# Side-chain changes in a minibinder against a DUF4865 family protein

The target is a DUF4865 family protein from Actinomycetes; the sequence used here may be one domain of it. Its binding site is formed mainly by strands and loops, with a small helical contribution, and mixes hydrophobic, polar and charged residues.

Target sequence: MSLHYEVVFTCFLREDTPAPVLGALRWHLGLTEEPPRGYGEEEHAYPLLSPDPHSRLPGGDFASLRLQDEGWGLYSRTYWLDDDMGELVTLLDLLAPHIARPGPGGFFREEDETRPTVFTFRDGAYEALKP

Starting 84-residue minibinder: MLRFQDRDFENLEDALDYLVDFFADQLEGLARAFGVPFDYDEVRDALQDIVDDGAPDGYTEDDYLDAFFDFYDEQFEEFARLSQ

In silico complex, binder last:
């Protein structure tokens, strides 16, 4: 069986996040069909947070970006192949400069593994913590 | 900038305290995304009950995480159902 991961983002972006960043996120989430001009035109670019109709996660995949009191609430759950895990840095680099609420902002875990790796954001940067 | 890296907690008690808060916060965010009612204190108490119930049963770290993710998955399915 191919190795899969659950990848979850639960974070807030600042209300004044630049429109190109929000556009890139909407494209990654599958909320728009095309990326903003100039984004994702590099080799191998594809939307990373689009719900997978073949997801084996209980309850399936989920993608949402909504403006709330705290800022732009990003809530996504995706079922990734091991080959996709190299793209985590792409998403974390996109998000970290714009995080409104520092602290934990999501996690990933291998399908058969119990211990998550938590994305922690602070001061425009990120790190992982495996509790 | 800082690079992605793994870290462990010093002991089980600290890891469980972190995990209870972590799962409660994750579920709050998801409930808000689904637009369903959420009682933070009630959910946090349920997660703490998993900790309290596991101790006499000799739960390992993996047993706790299995139980936390079982609870998380149940809540996710319920949130998705209620939002429809």
């Amino acid at each position: 069986m191919s190795l899969h991961y659950e990848v979850v983002f639960t974070c807030f972006l600042r209300e004044d996040t630049p429109a190109p960043v929000l556009g890139a996120l909407r494209w990654h989430l599958g909320l728009t069909e095309e990326p903003p001009r100039g984004y994702g035109e590099e080799e191998h670019a594809y939307p990373l947070l689009s719900p997978d109709p073949h997801s084996r996660l209980p309850g399936g995949d989920f993608a949402s970006l909504r403006l709330q009191d705290e800022g732009w609430g990003l809530y996504s759950r995706t079922y990734w192949l091991d080959d996709d895990m190299g793209e985590l840095v792409t998403l974390l680099d996109l998000l970290a400069p714009h995080i409104a609420r520092p602290g934990p902002g999501g996690f990933f875990r291998e399908e058969d593994e119990t211990r998550p790796t938590v994305f922690t954001f602070r001061d425009g940067a990120y790190e992982a913590l495996k509790p | 900038m800082l690079r992605f890296q793994d870290r462990d907690f010093e002991n089980l008690e600290d890891a469980l305290d972190y995990l209870v808060d972590f799962f409660a916060d994750q579920l709050e965010g998801l409930a808000r995304a689904f637009g369903v009612p959420f009682d933070y204190d009630e959910v946090r108490d349920a997660l703490q009950d998993i900790v309290d119930d596991g101790a006499p049963d000799g739960y390992t770290e993996d047993d706790y995480l299995d139980a936390f993710f079982d609870f998380y998955d149940e809540q996710f399915e319920e949130f998705a159902r209620l939002s429809q």

All structures and binding effects described here are computed rather than measured. Each candidate is made from, and compared with, the best design so far, called the current lead. Changes always refer to binder residues.

## 1. L2->Y and A33->F

The first candidate, with L2->Y and A33->F, is expected to be a weaker binder than the starting design. Neither loop residue L2 nor A33 in helix 1 has a persistent target contact beforehand. The candidate cannot be placed reliably on the target, so contacts do not explain the loss.

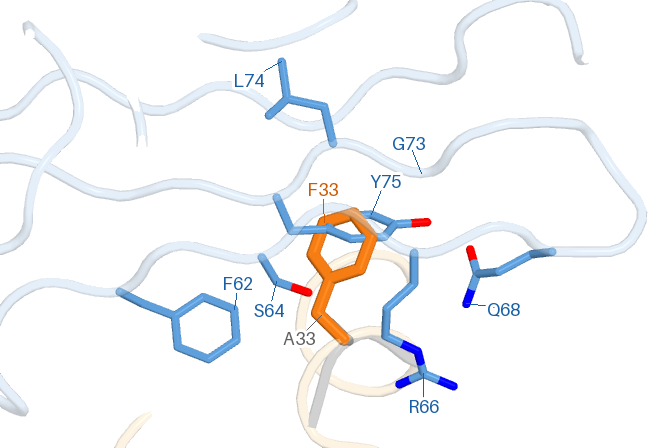
A33->F overlaid on the earlier pose near target F62, S64, R66 and Y75, with the old side chain gray, the new one orange and target residues blue. Each close-up shows one of several predicted models, with close polar atoms joined by dashes; the text goes by what most predictions agree on, which may be fewer bonds.

## 2. F4->L and G29->N

Together, F4->L and G29->N are computed to be neutral and are not kept. Both positions previously lacked a stable partner. In a shifted pose, loop residue L4 meets target A128, N29 in helix 1 hydrogen-bonds to target R101 and the T10 backbone, and binder Q5 gains a backbone hydrogen bond with target K130. Added contacts need not improve predicted binding.

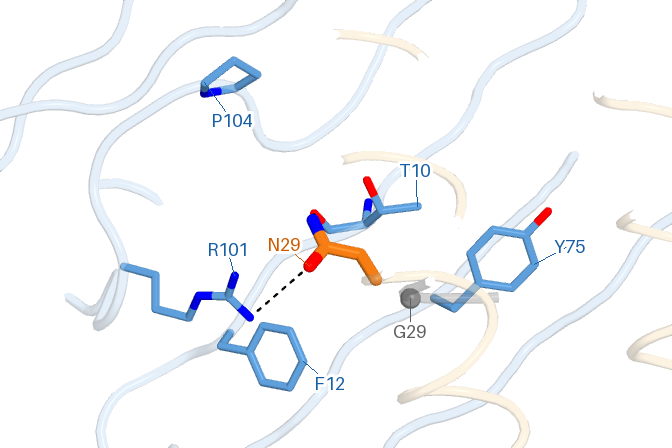
G29->N with target T10, F12, Y75, R101 and P104.

## 3. D8->Y and F34->V

Predicted binding is essentially unchanged by D8->Y and F34->V, so the current lead stays. Loop position 8 remains unengaged, while V34 in helix 1 finds target F62, which F34 did not consistently reach. The binder shifts, and its D73 forms a salt bridge with target R109, without net benefit.

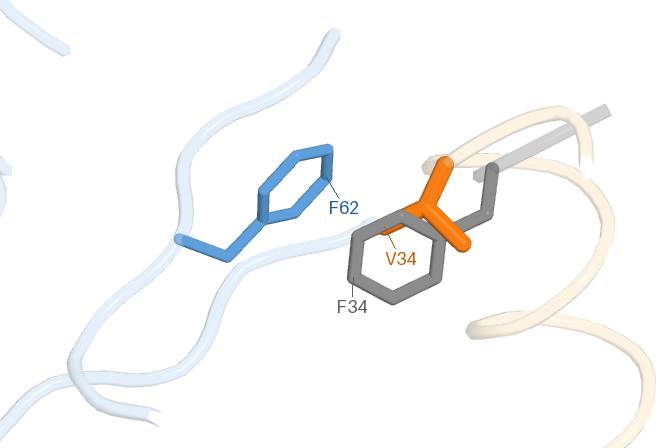
F34->V beside target F62.

## 4. A33->N and Y72->H

The pair A33->N and Y72->H is computed to be strongly unfavorable. In the current lead, A33 has no lasting partner and Y72 in helix 3 only grazes target V8. The candidate has no dependable pose, and such sparse earlier contacts cannot account for so large a loss.

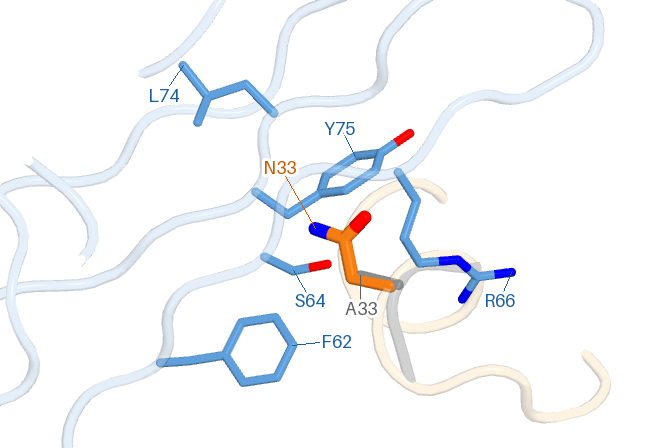
A33->N overlaid on the earlier pose, with target F62, S64, R66 and Y75.

## 5. Q5->N and R7->E

With Q5->N and R7->E, the candidate is expected to bind about as well as the current lead, which is retained. Neither loop position holds the target before or after, which may explain why reversing a charge is tolerated. The pose moves, adding a salt bridge between binder D62 and target R115.

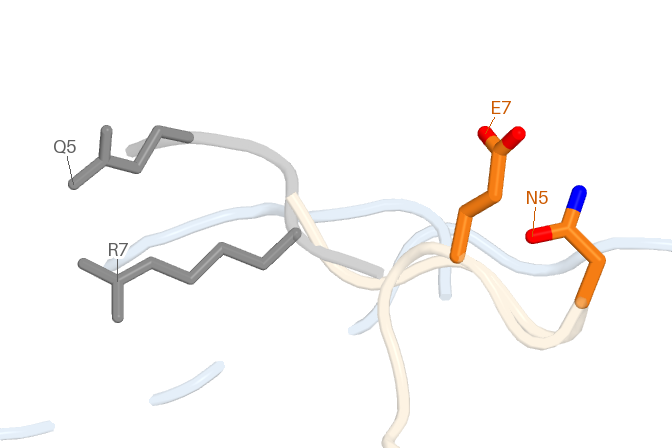
Q5->N and R7->E, with the old binder overlaid on the new pose and no target residue near enough to draw.

## 6. D8->N and D66->Q

Removing negative charge through D8->N and D66->Q is computed to be neutral, and neither change is adopted. Position 8 still has no regular partner. As the binder repositions, Q66 in helix 3 gains a contact with target T114 that aspartate lacked, and binder L30 settles against target T10.

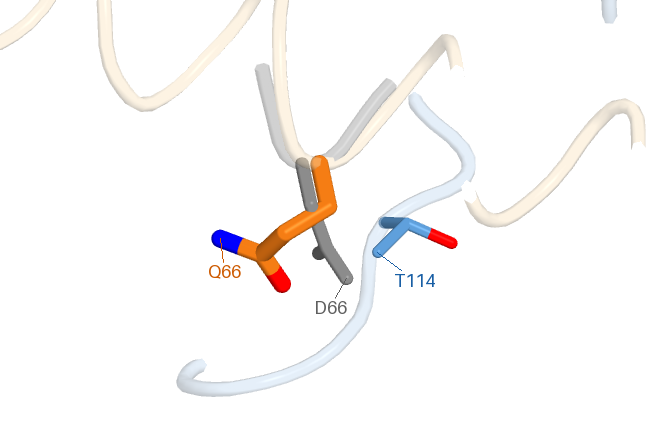
D66->Q beside target T114.

## 7. F22->Y and Y72->N

A weaker binder is expected from F22->Y and Y72->N. Beforehand, F22 in helix 1 has no persistent contact and Y72 merely brushes target V8; afterwards, no reliable pose emerges. Both changes increase polarity, which may be poorly tolerated, but their effects cannot be separated.

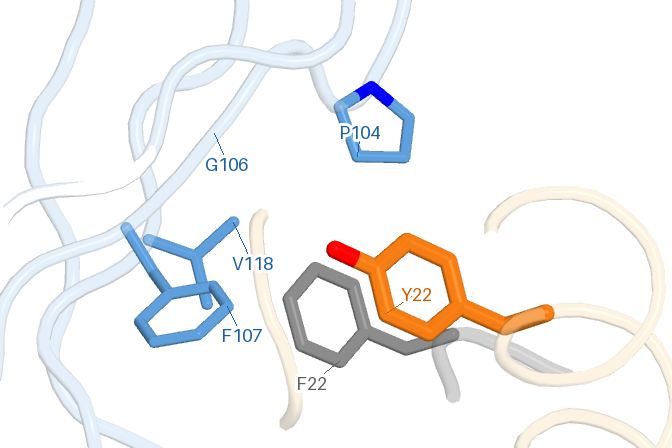
F22->Y with target P104, G106, F107 and V118.

## 8. D66->N and Y72->Q

Combining D66->N with Y72->Q is computed to be highly unfavorable. D66 starts without a stable contact, Y72 lies just within reach of target V8, and the candidate's placement is uncertain. Since another amide was tolerated at position 66 in candidate 6, losing the tyrosine is the likelier cause.

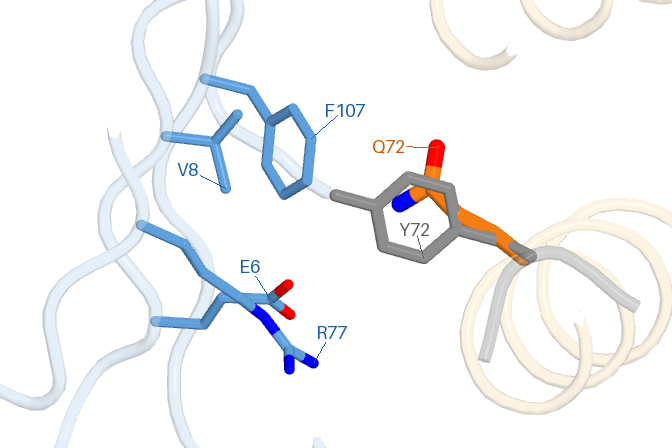
Y72->Q with target E6, V8, R77 and F107.

## 9. M1->S and E61->R

The candidate carrying M1->S and E61->R is expected to be a stronger binder and becomes the current lead. Position 1 stays unengaged. Unlike the glutamate, R61 in helix 3 rests against target P131, although it also brings a positive charge near target R115.

Elsewhere, binder L30 meets target T10 and binder D73 forms a salt bridge with target R109. Each of these contacts has appeared in a neutral candidate, so neither alone readily explains the gain, and neither change can take sole credit.

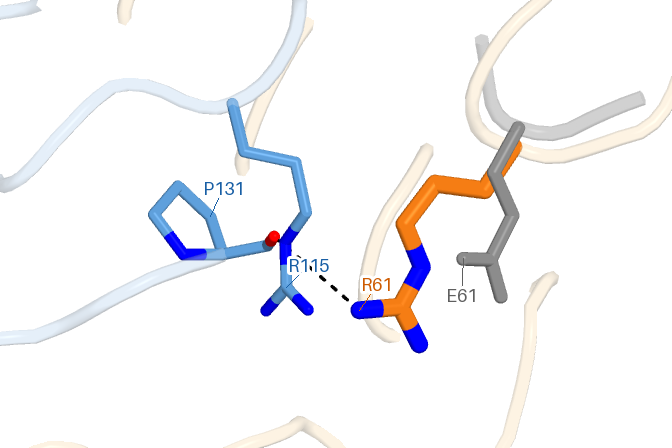
E61->R with target R115 and P131.

## 10. L2->Y and Y72->E

On this new background, L2->Y and Y72->E are computed to be very unfavorable. In the current lead, L2 touches target V89, while Y72 hydrogen-bonds to target E6 and lies against F107. The candidate yields no trustworthy pose. Glutamate could repel target E6, but loss of the large aromatic side chain better fits all the replacements tried at position 72.

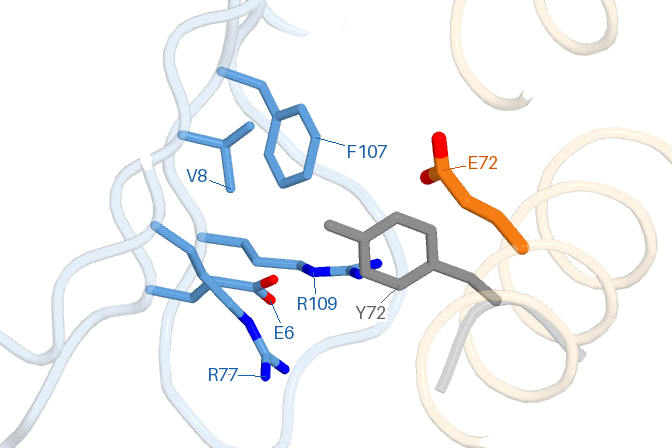
Y72->E with target E6, V8, R77, F107 and R109.

## 11. L19->H and F22->P

Introducing L19->H and F22->P is expected to give a much weaker binder. These helix 1 residues supply hydrophobic contacts, L19 to target P131 and F22 to target F107 and V118, and without them the binder cannot be placed with confidence. Histidine adds polarity, while proline removes an aromatic ring and can disrupt a helix; either could contribute.

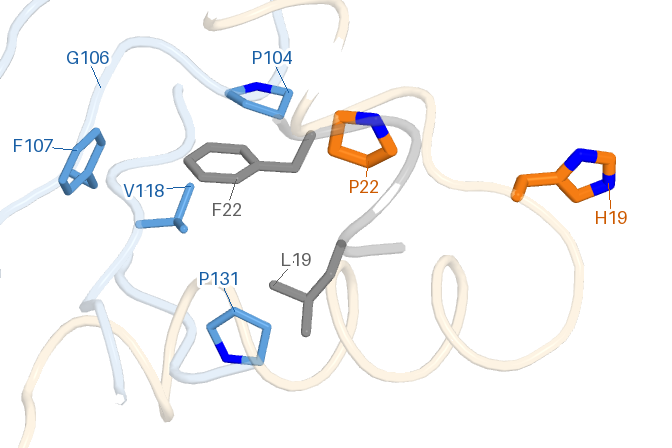
F22->P and L19->H overlaid on the earlier pose, with target F107, V118 and P131.

## 12. A33->W and R61->I

The changes A33->W and R61->I are computed to be strongly unfavorable. Previously, A33 fits against target F62 and Y75, and R61 touches target P131; the candidate has no well-defined pose. Tryptophan may be too large for the alanine's space, consistent with the phenylalanine and asparagine candidates, though R61->I may also matter.

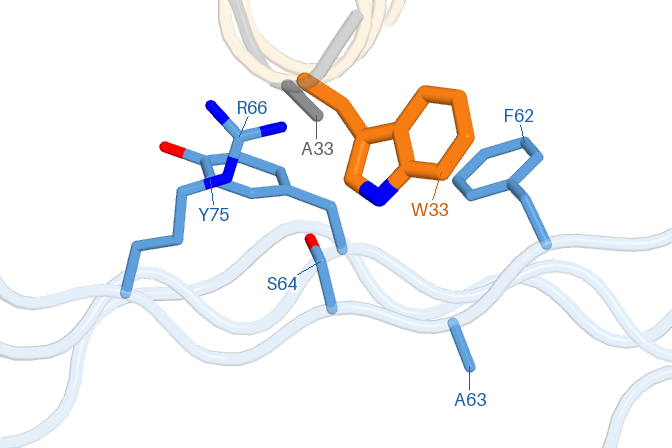
A33->W with target F62, S64, R66 and Y75.

## 13. F4->L and E77->I

A much stronger binder is expected from F4->L and E77->I, and both changes enter the current lead. F4 contacted target F108, F119, Y126 and A128, whereas the smaller L4 lies against A128 and L129. Binder L2 now reaches target E127, and binder Q5 hydrogen-bonds to E127 and touches L129. In helix 3, I77 keeps the glutamate's contact with target P58. The binder's L30 contact and D73 salt bridge gained in candidate 9 disappear.

Leucine may let the loop settle along the target strand, and isoleucine may suit the nonpolar proline ring better than a charged residue does. Neither change is tested alone, however, and F4->L was also part of neutral candidate 2.

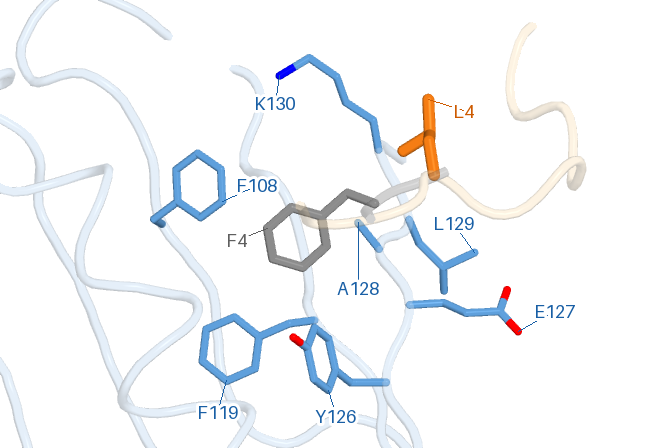
F4->L with target F108, F119, Y126, E127, A128 and L129.

## 14. Q26->E and L65->I

Pairing Q26->E with L65->I is computed to be unfavorable. Position 26 in helix 1 keeps its hydrogen bond to target T10, while I65 in helix 3 retains target T114 and R115 but loses P116. The binder's N-terminal loop also loses contacts with target E127 and L129. These losses may outweigh gains such as a salt bridge from binder D66 to target R109.

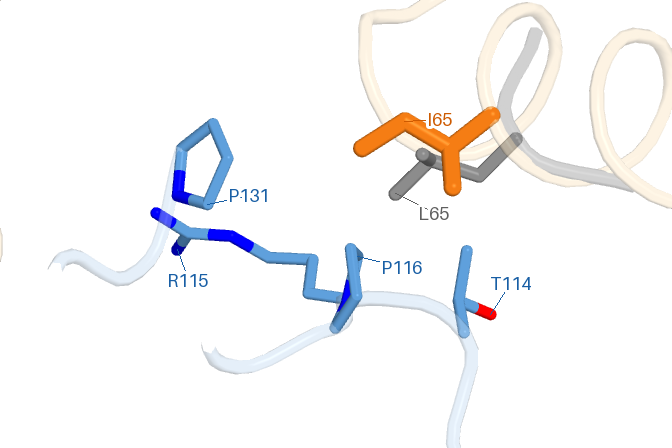
L65->I with target T114, R115, P116 and P131.

## 15. L4->W and L65->F

The candidate with L4->W and L65->F is expected to be a weaker binder. F65 preserves the leucine's contacts and adds target P131, but W4 keeps only target A128, losing L129. Binder Q5 also loses its backbone hydrogen bond with target A128, suggesting that bulk at position 4 disturbs the loop's alignment.

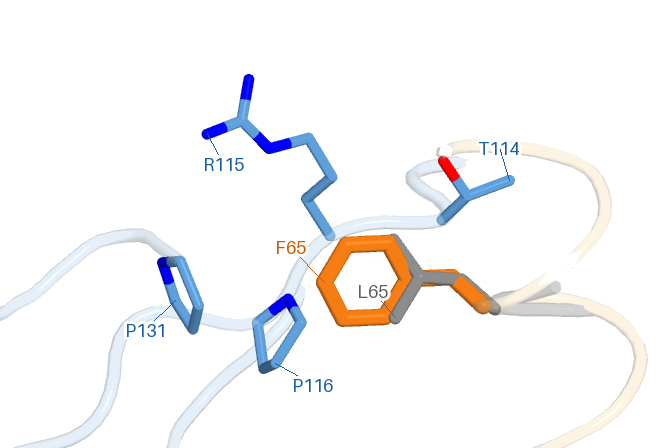
L65->F with target T114, R115, P116 and P131.

## 16. Q26->E and A33->F

In combination, Q26->E and A33->F are computed to be highly unfavorable. E26 still hydrogen-bonds to target T10, and F33 adds target S64 to the alanine's contacts. However, the N-terminal loop loses contacts, including the backbone hydrogen bond from binder R3 to target A128. The larger ring may displace the binder, though a cost from the new charge is also possible.

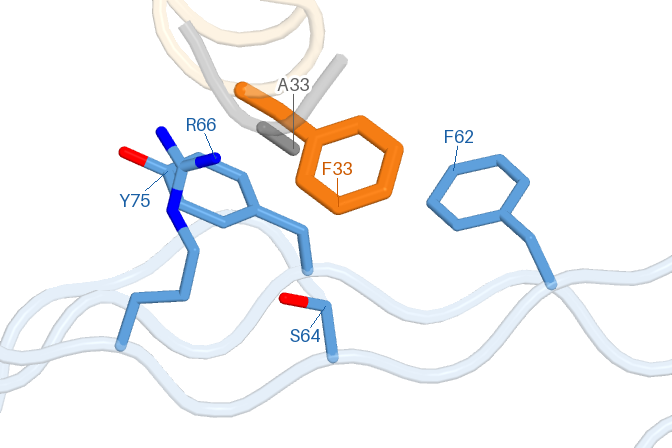
A33->F with target F62, S64, R66 and Y75.

## 17. Y18->M and F34->V

A far weaker binder is expected when Y18->M accompanies F34->V. In helix 1, M18 keeps target P131 but loses L129, while V34 gives up target F62 and only skims R66. Lost aromatic surface is a plausible cause. F34->V was tolerated in candidate 3, but F34 then had no stable contact to lose.

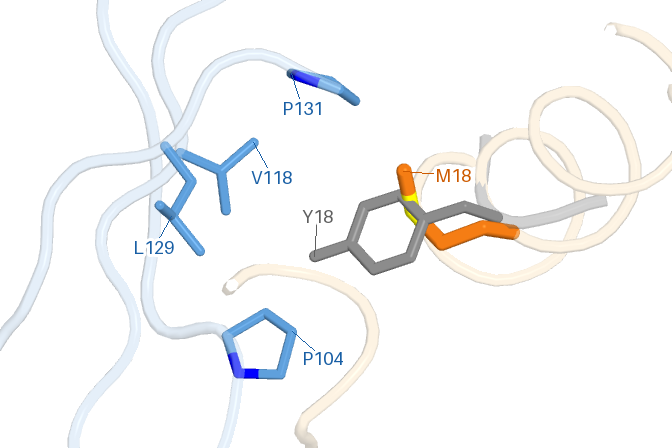
Y18->M with target P104, V118, L129 and P131.

## 18. L2->P and R32->Q

The effect of L2->P with R32->Q is computed to be unfavorable. P2 loses the leucine's contacts with target Y126, E127 and A128, and neighboring binder R3 loses its backbone hydrogen bond. In helix 1, Q32 retains the backbone bond to target R66 but forfeits the arginine's F12 contact, Q68 hydrogen bond and E70 salt bridge. Removing a positive charge near target R101 apparently does not compensate.

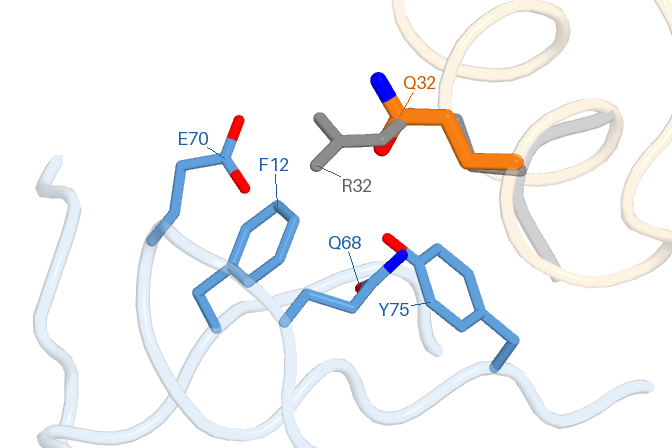
R32->Q with target F12, Q68, E70 and Y75.

## 19. R7->I and D73->Y

With R7->I and D73->Y, the candidate is expected to be a weaker binder. I7 loses the arginine's contact with target L129. Y73 in helix 3 hydrogen-bonds to target E6 and R109 and removes a negative charge near E6, but sacrifices the salt bridge to target R77. Either loss could outweigh the new bonds.

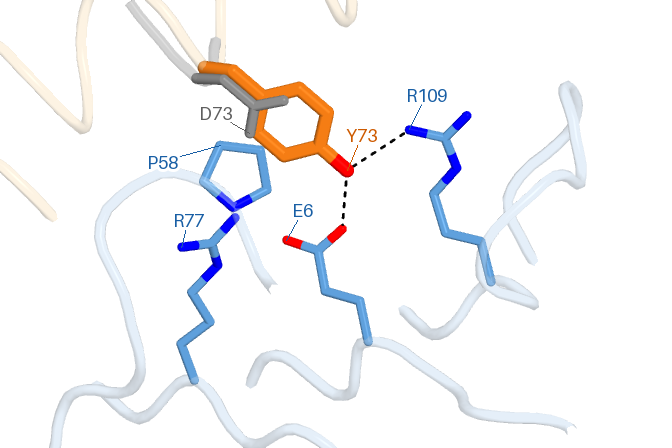
D73->Y with target E6, P58, R77 and R109.

## The resulting design and the target's preferences

The best design overall is candidate 13, which carries M1->S, F4->L, E61->R and E77->I. Its interface is predicted with confidence, and it is expected to be a much stronger binder than the starting design.

Final sequence: SLRLQDRDFENLEDALDYLVDFFADQLEGLARAFGVPFDYDEVRDALQDIVDDGAPDGYTRDDYLDAFFDFYDEQFIEFARLSQ

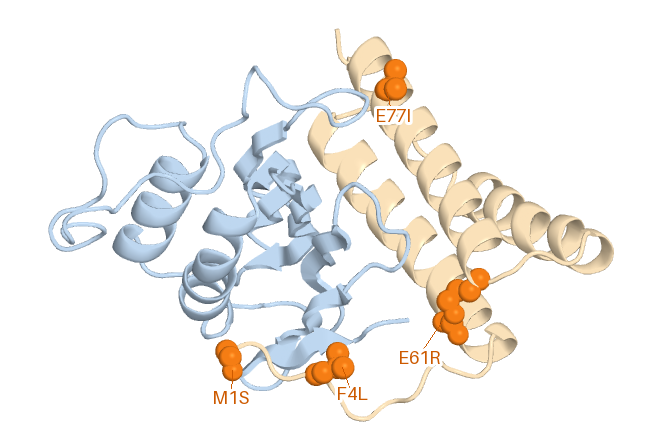
The whole final complex, with the target pale blue, the binder pale orange and side chains that differ from the start shown as orange spheres.

Because changes come in pairs, preferences at single positions are inferences. The predictions favor an N-terminal loop lying along target Y126 to L129, with leucines at binder positions 2 and 4, backbone hydrogen bonds from binder R3 and Q5 to target A128, and binder R7 against target L129.

In helix 1, they favor aromatic residues at position 18 against target L129 and P131, at 22 against target F107 and V118, and at 34 against target F62. Binder L19 covers target P131, a neutral Q26 hydrogen-bonds to target T10, and R32 pairs with target E70. Position 33 appears to need a small side chain beside target F62 and Y75.

In helix 3, they favor leucine at 65 against target T114 to P116, tyrosine at 72 against target F107, aspartate at 73 paired with target R77, and a nonpolar residue at 77 over target P58. Binder F69 and F76 extend this surface but are untested, and the benefit of binder R61 is not established.

The predictions argue against enlarging binder residue 33, replacing Y72 with smaller polar or charged residues, placing tryptophan at position 4, or introducing proline at 2 or 22. They also disfavor gaining contacts elsewhere at the expense of the loop's fit along the target strand.